# Binding along a strand of TsaE

A histidine on a strand of bacterial TsaE, the tRNA threonylcarbamoyladenosine biosynthesis protein, meets this 82-residue minibinder with both its backbone and its ring. All structures and changes in binding described here are computed, and none has been measured.

Target: MDQAVPDSGTCRSGSPEETLAQARSLAPRFPRALILLEGPLGAGKTLWAKGFAAGLGVQRPVYSPTYTVMNHYADGPRSLFHLDLYRIGCLEELHDIGLFEIIDAGLPCLVEWPERVPQLALLPHVKVTLALPPETAADPAATTRLITWAWHPHGA

Starting binder: QLLSSEHARRAREILRSQGVSLPPLHDERYAIAPVERDGGGSFVVMKRDEDETEEEFLERIREFLRQFYDSDEEIERVLRER

A model of the two together, with the target as the first chain:
Amino acid sequence: MDQAVPDSGTCRSGSPEETLAQARSLAPRFPRALILLEGPLGAGKTLWAKGFAAGLGVQRPVYSPTYTVMNHYADGPRSLFHLDLYRIGCLEELHDIGLFEIIDAGLPCLVEWPERVPQLALLPHVKVTLALPPETAADPAATTRLITWAWHPHGA
Amino acid sequence: QLLSSEHARRAREILRSQGVSLPPLHDERYAIAPVERDGGGSFVVMKRDEDETEEEFLERIREFLRQFYDSDEEIERVLRER
Repeated sequence: MDQAVPDSGTCRSGSPEETLAQARSLAPRFPRALILLEGPLGAGKTLWAKGFAAGLGVQRPVYSPTYTVMNHYADGPRSLFHLDLYRIGCLEELHDIGLFEIIDAGLPCLVEWPERVPQLALLPHVKVTLALPPETAADPAATTRLITWAWHPHGA
Repeated sequence: QLLSSEHARRAREILRSQGVSLPPLHDERYAIAPVERDGGGSFVVMKRDEDETEEEFLERIREFLRQFYDSDEEIERVLRER
């Protein structure tokens, strides 16, 4: 018996805890994927990444890679990488740090600001988008987020 | 660069055991720093900003490592390994 497993989904998260839980629940479906995290500053990309990493067995605190380029976590069943491309100027820099070898080995990679290197979307990936609902745009304390994910097995 | 030889070698060995052959990281703009006190294998890659001196970059690495190590002495020991 094969139930159709959706290739995409949307949910509303009302809290940081719900954002962590959604990411954690999704992680077992994509244990080896390139994850492209999109959303404006403050939308919760790093928080979502923490939940996903926990779902793959990372026990240590996951830290924002904003001041690094790439964080490697060894304490799950396989290495997990978390990148922030805000400081990256071009595709060649991703080659220099070995990202494509990591992807080719099937190690999970969480990438924030993938728009800095749009060529990444040509690879198989899960796109995750975090957005603030329109009704919360004027409220800096709002915790509600729309979380959309979509599996792109052949790229965008 | 502070961490280019020994920590980069350890990072490459960890990942080679998982089927990854990382290129040598010879660009002086990048540093690899371990972030586990007990040899657990986790590391970060940091990039020097274009207008950042080496001394400014080193201080930013120190500040970042304070969340992972118990003392400045421990951090300096890590940074002196080349």

The binder's second strand pairs with the target's Val69 to His72, with loops and helices on either side. Each variant is made from the reference, the best design so far, and compared with it. Substituted residues belong to the binder, and their contact partners to the target.

## The flanks of the strand pair

In the starting binder, Asp27 lies near the target's like-charged Asp96, Glu36 forms a salt bridge with Arg60, and Ser42 hydrogen-bonds to the Ala74 backbone. What is the net effect of D27P, E36V and S42D?

Prediction: A net gain in binding. Pro27 makes no lasting contact, and Val36 rests against the target's Arg60. Asp42 takes over the salt bridge, keeps the backbone bond and touches Tyr73. Relieved repulsion and a relocated bridge may both help. This variant becomes the reference.

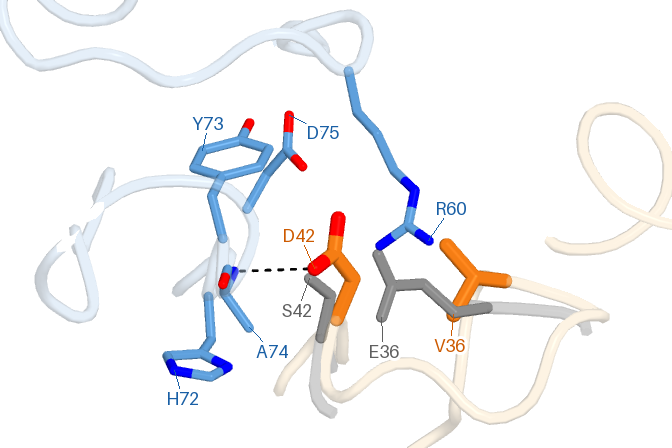
S42D and E36V near the target's Arg60, Tyr73 and Ala74, with old side chains gray, new ones orange and target residues blue. Dashes in these pictures mark polar contacts in a single prediction; the text goes by what most predictions agree on, which may be fewer bonds.

The binder's Gly19 grazes Ala105, while Phe64, in its second helix, lies against Tyr67 and Thr68. If G19K and F64V were made, would binding suffer?

Prediction: No, it would hold steady. Lys19 remains peripheral and Val64 keeps both partners, so a ring seems unnecessary there. The reference stays.

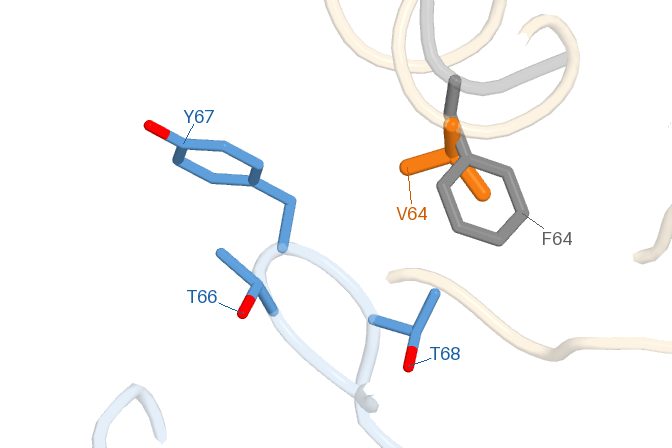
F64V beside the target's Tyr67 and Thr68.

The binder's Gln18 hydrogen-bonds to Ser79, Tyr30 lies against Asp96 and Ile97, and Asp38 pairs with Arg60. How would you describe the impact of Q18L, Y30E and D38N?

Prediction: Strongly negative, most likely. Leu18 touches Ser79 and Leu107 but cannot supply the hydrogen bonds, and Asn38 loses the salt bridge. Glu30 replaces ring packing with a negative charge beside Asp96, a plausible contributor to the loss.

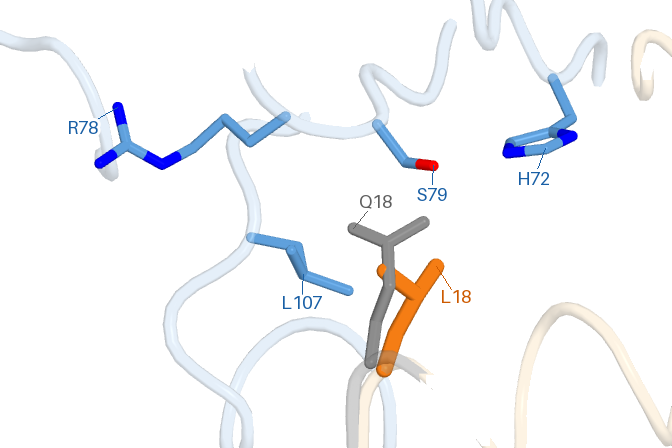
Q18L near the target's Ser79 and Leu107.

The binder's Tyr30, on its first strand, covers Asp96 and Ile97, and Phe64 meets Tyr67 and Thr68. Is the binder improved by Y30W and F64I?

Prediction: It appears so. Trp30 extends the contact to Glu93, while Ile64 retains only Tyr67. The broader ring probably covers this target helix better, though its effect is not isolated. Both substitutions join the reference.

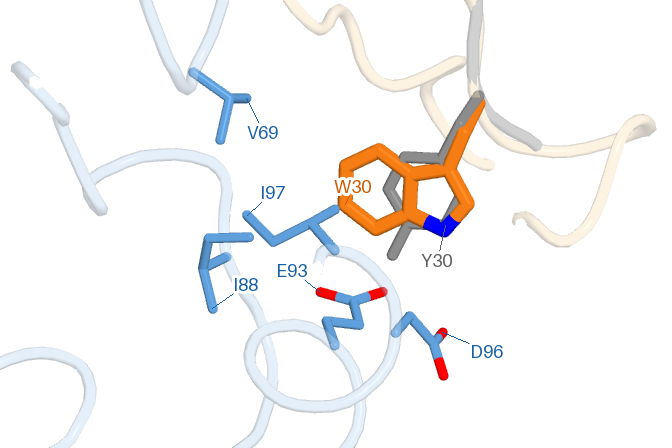
Y30W against the target's Glu93, Asp96 and Ile97.

## Around the target's His72 and the outer loops

The binder's Ser21 skims Glu101, Leu22 nestles against Gly98 and Ile102, and Phe43 lies against His72. Does the variant with S21G, L22F and F43L bind less well than the reference?

Prediction: Yes, far less well. Gly21 stays marginal, and Phe22 only brushes Ile97 and Glu101. Leu43 preserves the backbone pairing with His72 but loses the side-chain contact. Poorer packing at both sites is the likely cause.

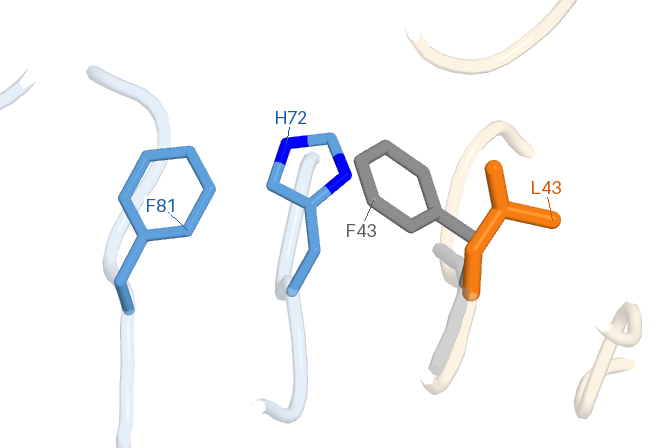
F43L beside the target's His72 and Phe81.

In a binder loop, Val36 touches the target's Arg60 and Asp38 forms a salt bridge with it. Predict the consequence of V36E and D38P for target engagement.

Prediction: Probably weaker engagement. Neither new residue holds on to the arginine, although the binder's Arg37 now touches it. Glu36 does not recover its original salt bridge, and proline may distort the loop.

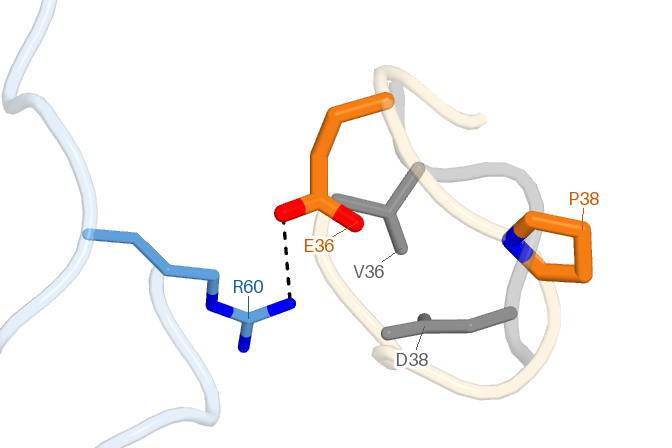
V36E and D38P near the target's Arg60.

In the binder's second helix, Glu54 and Ile61 have no consistent partner, while Phe68 touches Tyr63. What is the net effect of E54P, I61Q and F68H?

Prediction: No net effect. Pro54 and Gln61 stay out of the interface, and His68 still meets Tyr63, apparently an adequate replacement ring. The reference stands.

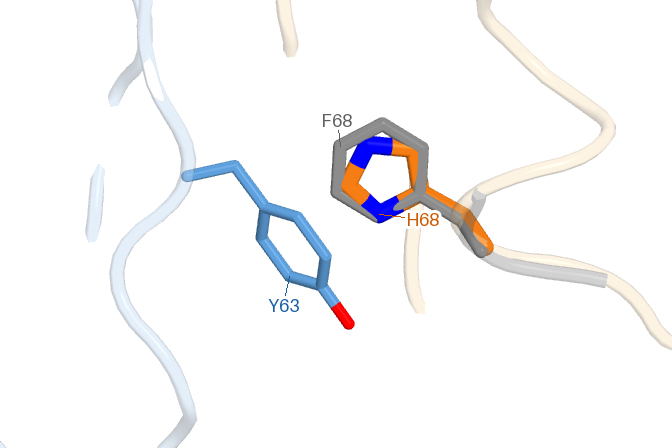
F68H beside the target's Tyr63.

The binder's Gln18 bonds to the Ser79 backbone and touches Leu107, Leu25 lies against Ile97, and Phe68 meets Tyr63. Would binding suffer with Q18R, L25K and F68M?

Prediction: Yes, severely. Met68 keeps its partner. Arg18 bonds to Ser79 but loses the backbone bond and the packing, while Lys25 leaves Ile97 and only grazes Asp96. Charged side chains seem poor replacements for these close fits.

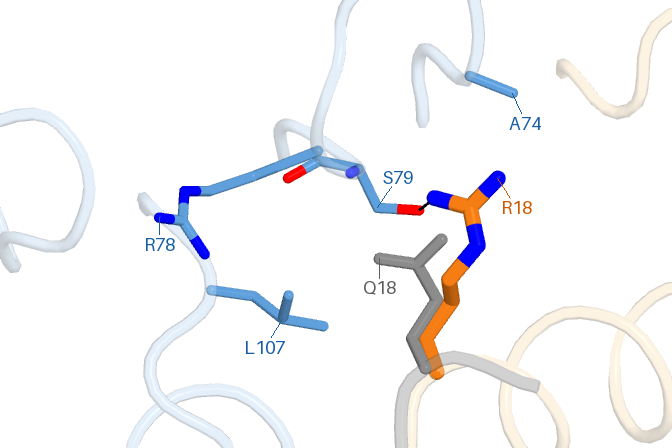
Q18R near the target's Ser79 and Leu107.

The binder's Gln18, ending its first helix, reaches Ser79 and Leu107; Gly19 skims Ala105; and Leu22 meets Gly98 and Ile102. What impact would Q18N, G19M and L22F have?

Prediction: Negative, most likely. Asn18 bonds to Ser79 but seems too short to retain the backbone bond or reach Leu107. Met19 adds little, and Phe22 shifts to Met70 and Ile97, giving up leucine's partners.

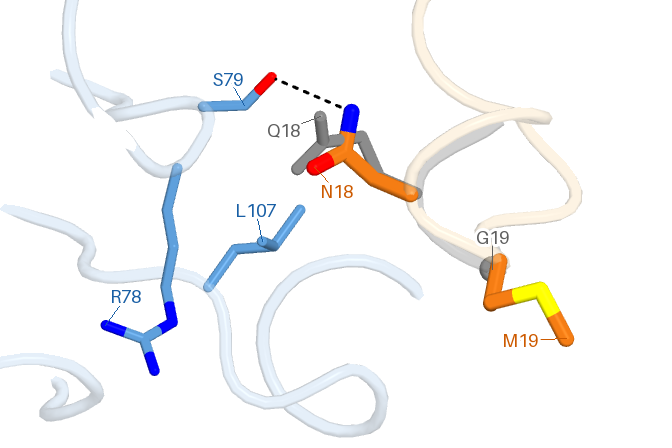
Q18N and G19M near the target's Ser79 and Leu107.

The binder's Asp38 and Asp49 form salt bridges with Arg60 and Arg87 respectively, and Phe43 lies against His72. Do D38W, F43Y and D49E improve the binder?

Prediction: It appears not; nothing much changes. Tyr43 and Glu49 preserve their predecessors' contacts. Trp38 gives up its bridge, so losing that bridge alone may not explain the earlier declines. The reference is kept.

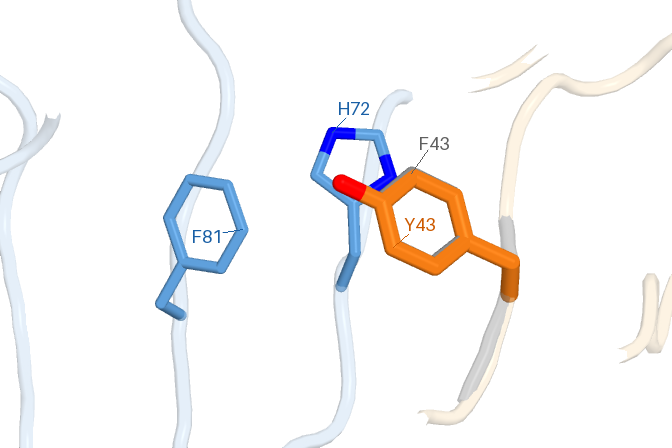
F43Y beside the target's His72 and Phe81.

## The paired strands and their surroundings

The binder's His26 and Gly40 just brush Asp96 and Arg60 respectively, while Val45 pairs with the Met70 backbone and touches its side chain. Does the variant with H26F, G40P and V45L bind less well?

Prediction: Yes, less well. Phe26 settles against Asp96, which the binder's Trp30 no longer covers, and Pro40 grazes Ala74. Leu45 adds contacts with Val69 and Ile97. The added contacts do not explain the decline; disturbed Trp30 packing or loop strain might.

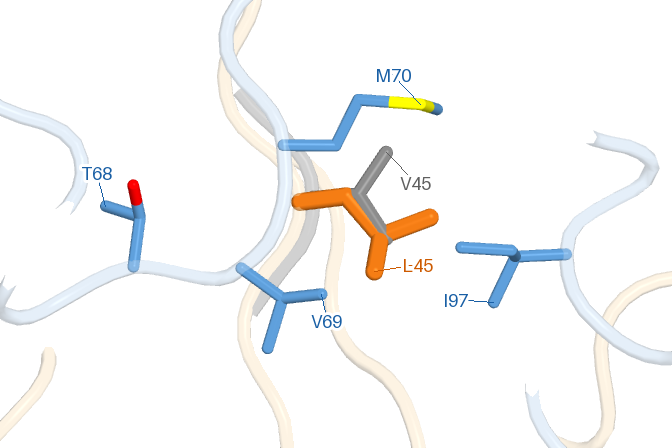
V45L among the target's Val69, Met70 and Ile97.

The binder's Val45 sits against Met70, and Phe68 against Tyr63. Predict how V45I and F68H affect engagement.

Prediction: Probably no change. Ile45 keeps the pairing and also reaches Ile97, while His68 keeps Tyr63. Isoleucine shares valine's strand-friendly branching, which may explain the tolerance. The reference remains.

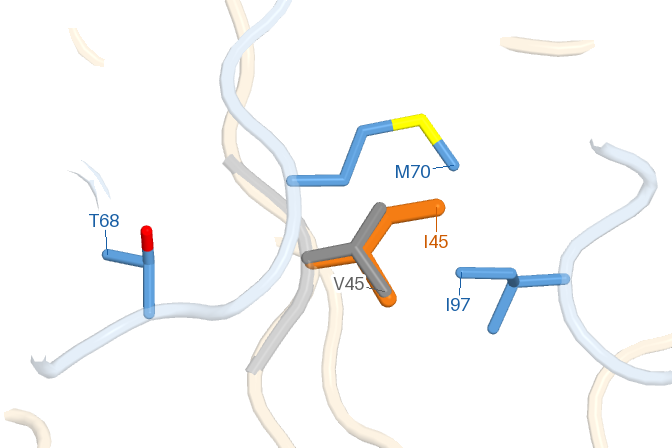
V45I near the target's Met70 and Ile97.

The binder's Ser21 lies at the fringe of Glu101, and Phe68 touches Tyr63. What is the net effect of S21E and F68H?

Prediction: No net effect, so the reference stays. His68 again meets Tyr63, and Glu21 probably remains too peripheral for repulsion from Glu101 to matter.

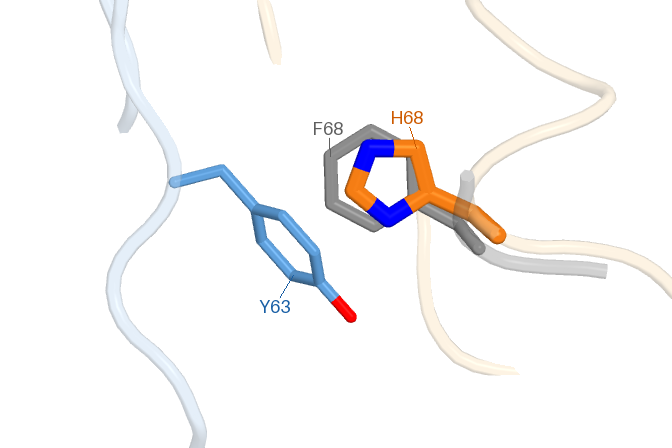
F68H next to the target's Tyr63.

The binder's Ser21 skims Glu101, Leu25 covers Ile97, and Val44 rests against Thr68 and Asn71. If S21G, L25E and V44D were made, would binding suffer?

Prediction: Yes, greatly. Gly21 remains marginal and Glu25 lets go of the target. Asp44 keeps both partners and hydrogen-bonds to Tyr63, but partly burying a charge is probably costly, as is uncovering Ile97.

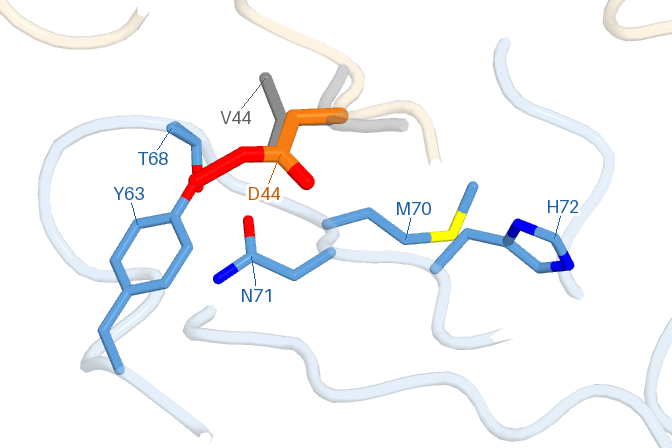
V44D among the target's Tyr63, Thr68 and Asn71.

The binder's Val20 touches Glu101 and Ile102, His26 brushes Asp96, and Val44 meets Thr68 and Asn71. How would you describe the impact of V20L, H26K and V44E?

Prediction: Strongly negative, most likely. Leu20 additionally reaches Phe81, Ala105 and Leu107, Lys26 stays peripheral, and Glu44 keeps valine's partners. The binder's Asp38 loses its bridge. An acid at position 44 is again suspect, although crowding by Leu20 cannot be excluded.

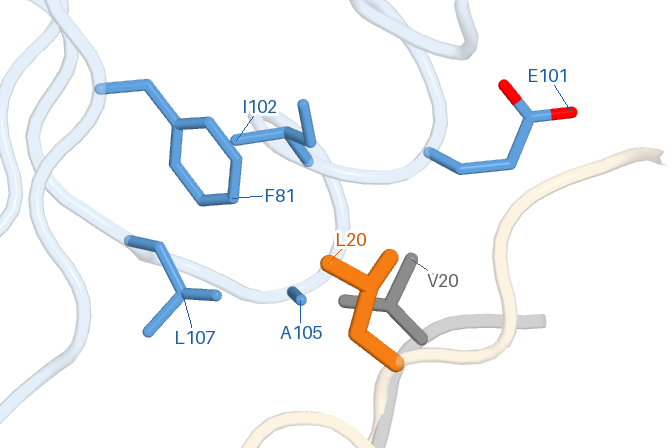
V20L among the target's Phe81, Glu101, Ile102, Ala105 and Leu107.

## From the target's Arg87 to its helices

The binder's Pro24 grazes Asp96, while Lys47 bonds to the Arg87 backbone and forms a salt bridge with Glu93. Is the binder improved by P24N and K47F?

Prediction: It appears not; binding worsens. Asn24 has no settled partner. Phe47 touches Glu93 but offers neither charge nor a side-chain hydrogen bond, which likely accounts for some of the loss.

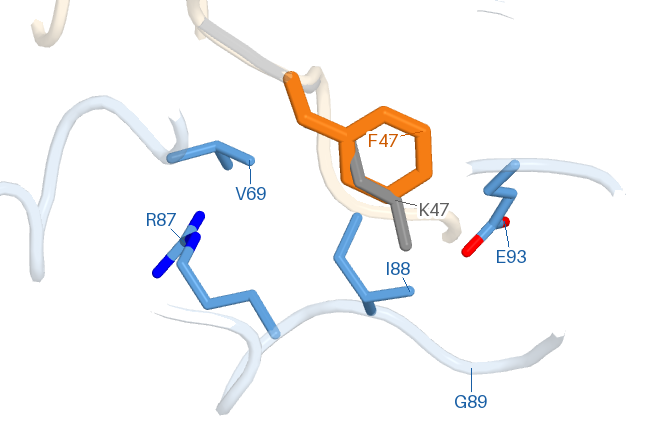
K47F near the target's Arg87 and Glu93.

The binder's Leu22 meets Gly98 and Ile102, Val45 meets Met70, and Phe68 meets Tyr63. Does the variant with L22V, V45A and F68L bind less well?

Prediction: Yes, less well. Val22 keeps Gly98 but trades Ile102 for Glu101, while Ala45 and Leu68 keep their partners. The smaller side chains probably fill the interface less completely.

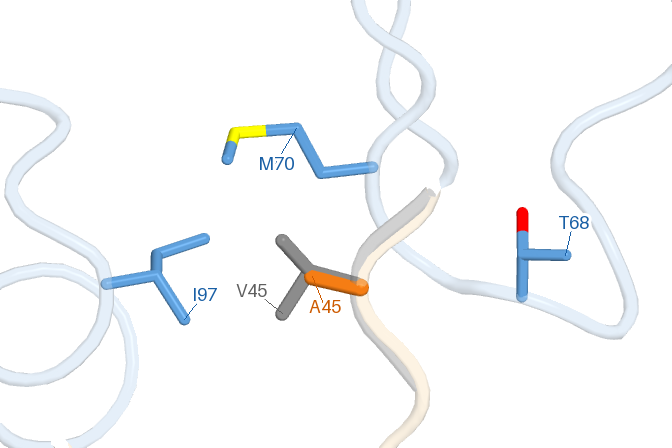
V45A near the target's Met70 and Ile97.

The binder's own Arg60 lies near the target's like-charged Arg87, and Gln67 skims Tyr63. Predict the consequence of R60E and Q67F for engagement.

Prediction: Probably no change. Glu60 turns repulsion into a salt bridge, and Phe67 stays marginal. The contacts do not show why this brings no gain. The reference is unchanged.

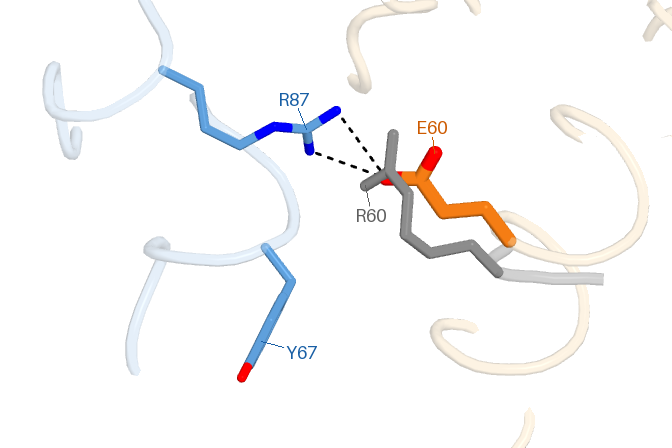
R60E near the target's Tyr67 and Arg87.

## The complete interface

The best design carries D27P, Y30W, E36V, S42D and F64I. It is predicted to bind far better than the starting binder, and its interface is modelled with confidence.

Final binder: QLLSSEHARRAREILRSQGVSLPPLHPERWAIAPVVRDGGGDFVVMKRDEDETEEEFLERIREILRQFYDSDEEIERVLRER

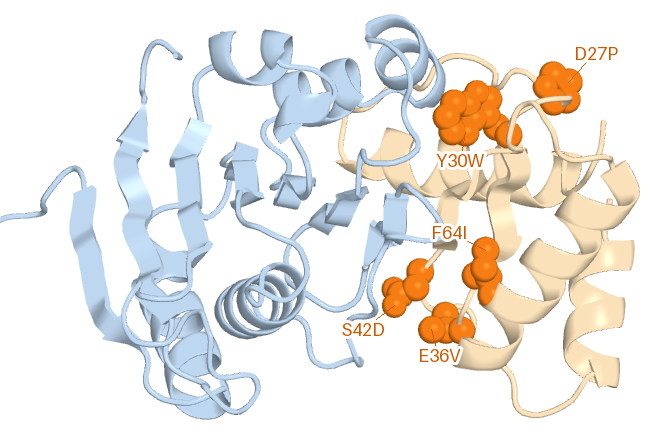
The final complex, with the target pale blue, the binder pale orange and side chains that differ from the start as orange spheres.

The predictions favor a binder strand paired with the target's Met70 and His72, carrying an aromatic ring at position 43, an uncharged residue such as valine at 44, and valine or isoleucine at 45. Over the target's helices, they favor tryptophan at binder position 30 and leucines at 22 and 25. The favored polar contacts run from the binder's Gln18 to Ser79, Asp42 to Arg60, and Lys47 to Glu93 and the Arg87 backbone. Binder positions 64 and 68 appear more forgiving.

Since the substitutions come in groups, these preferences are inferences. The predictions argue against acids facing the target's Asp96, charges at binder positions 25 and 44, phenylalanine at 22, and prolines at 38 or 40.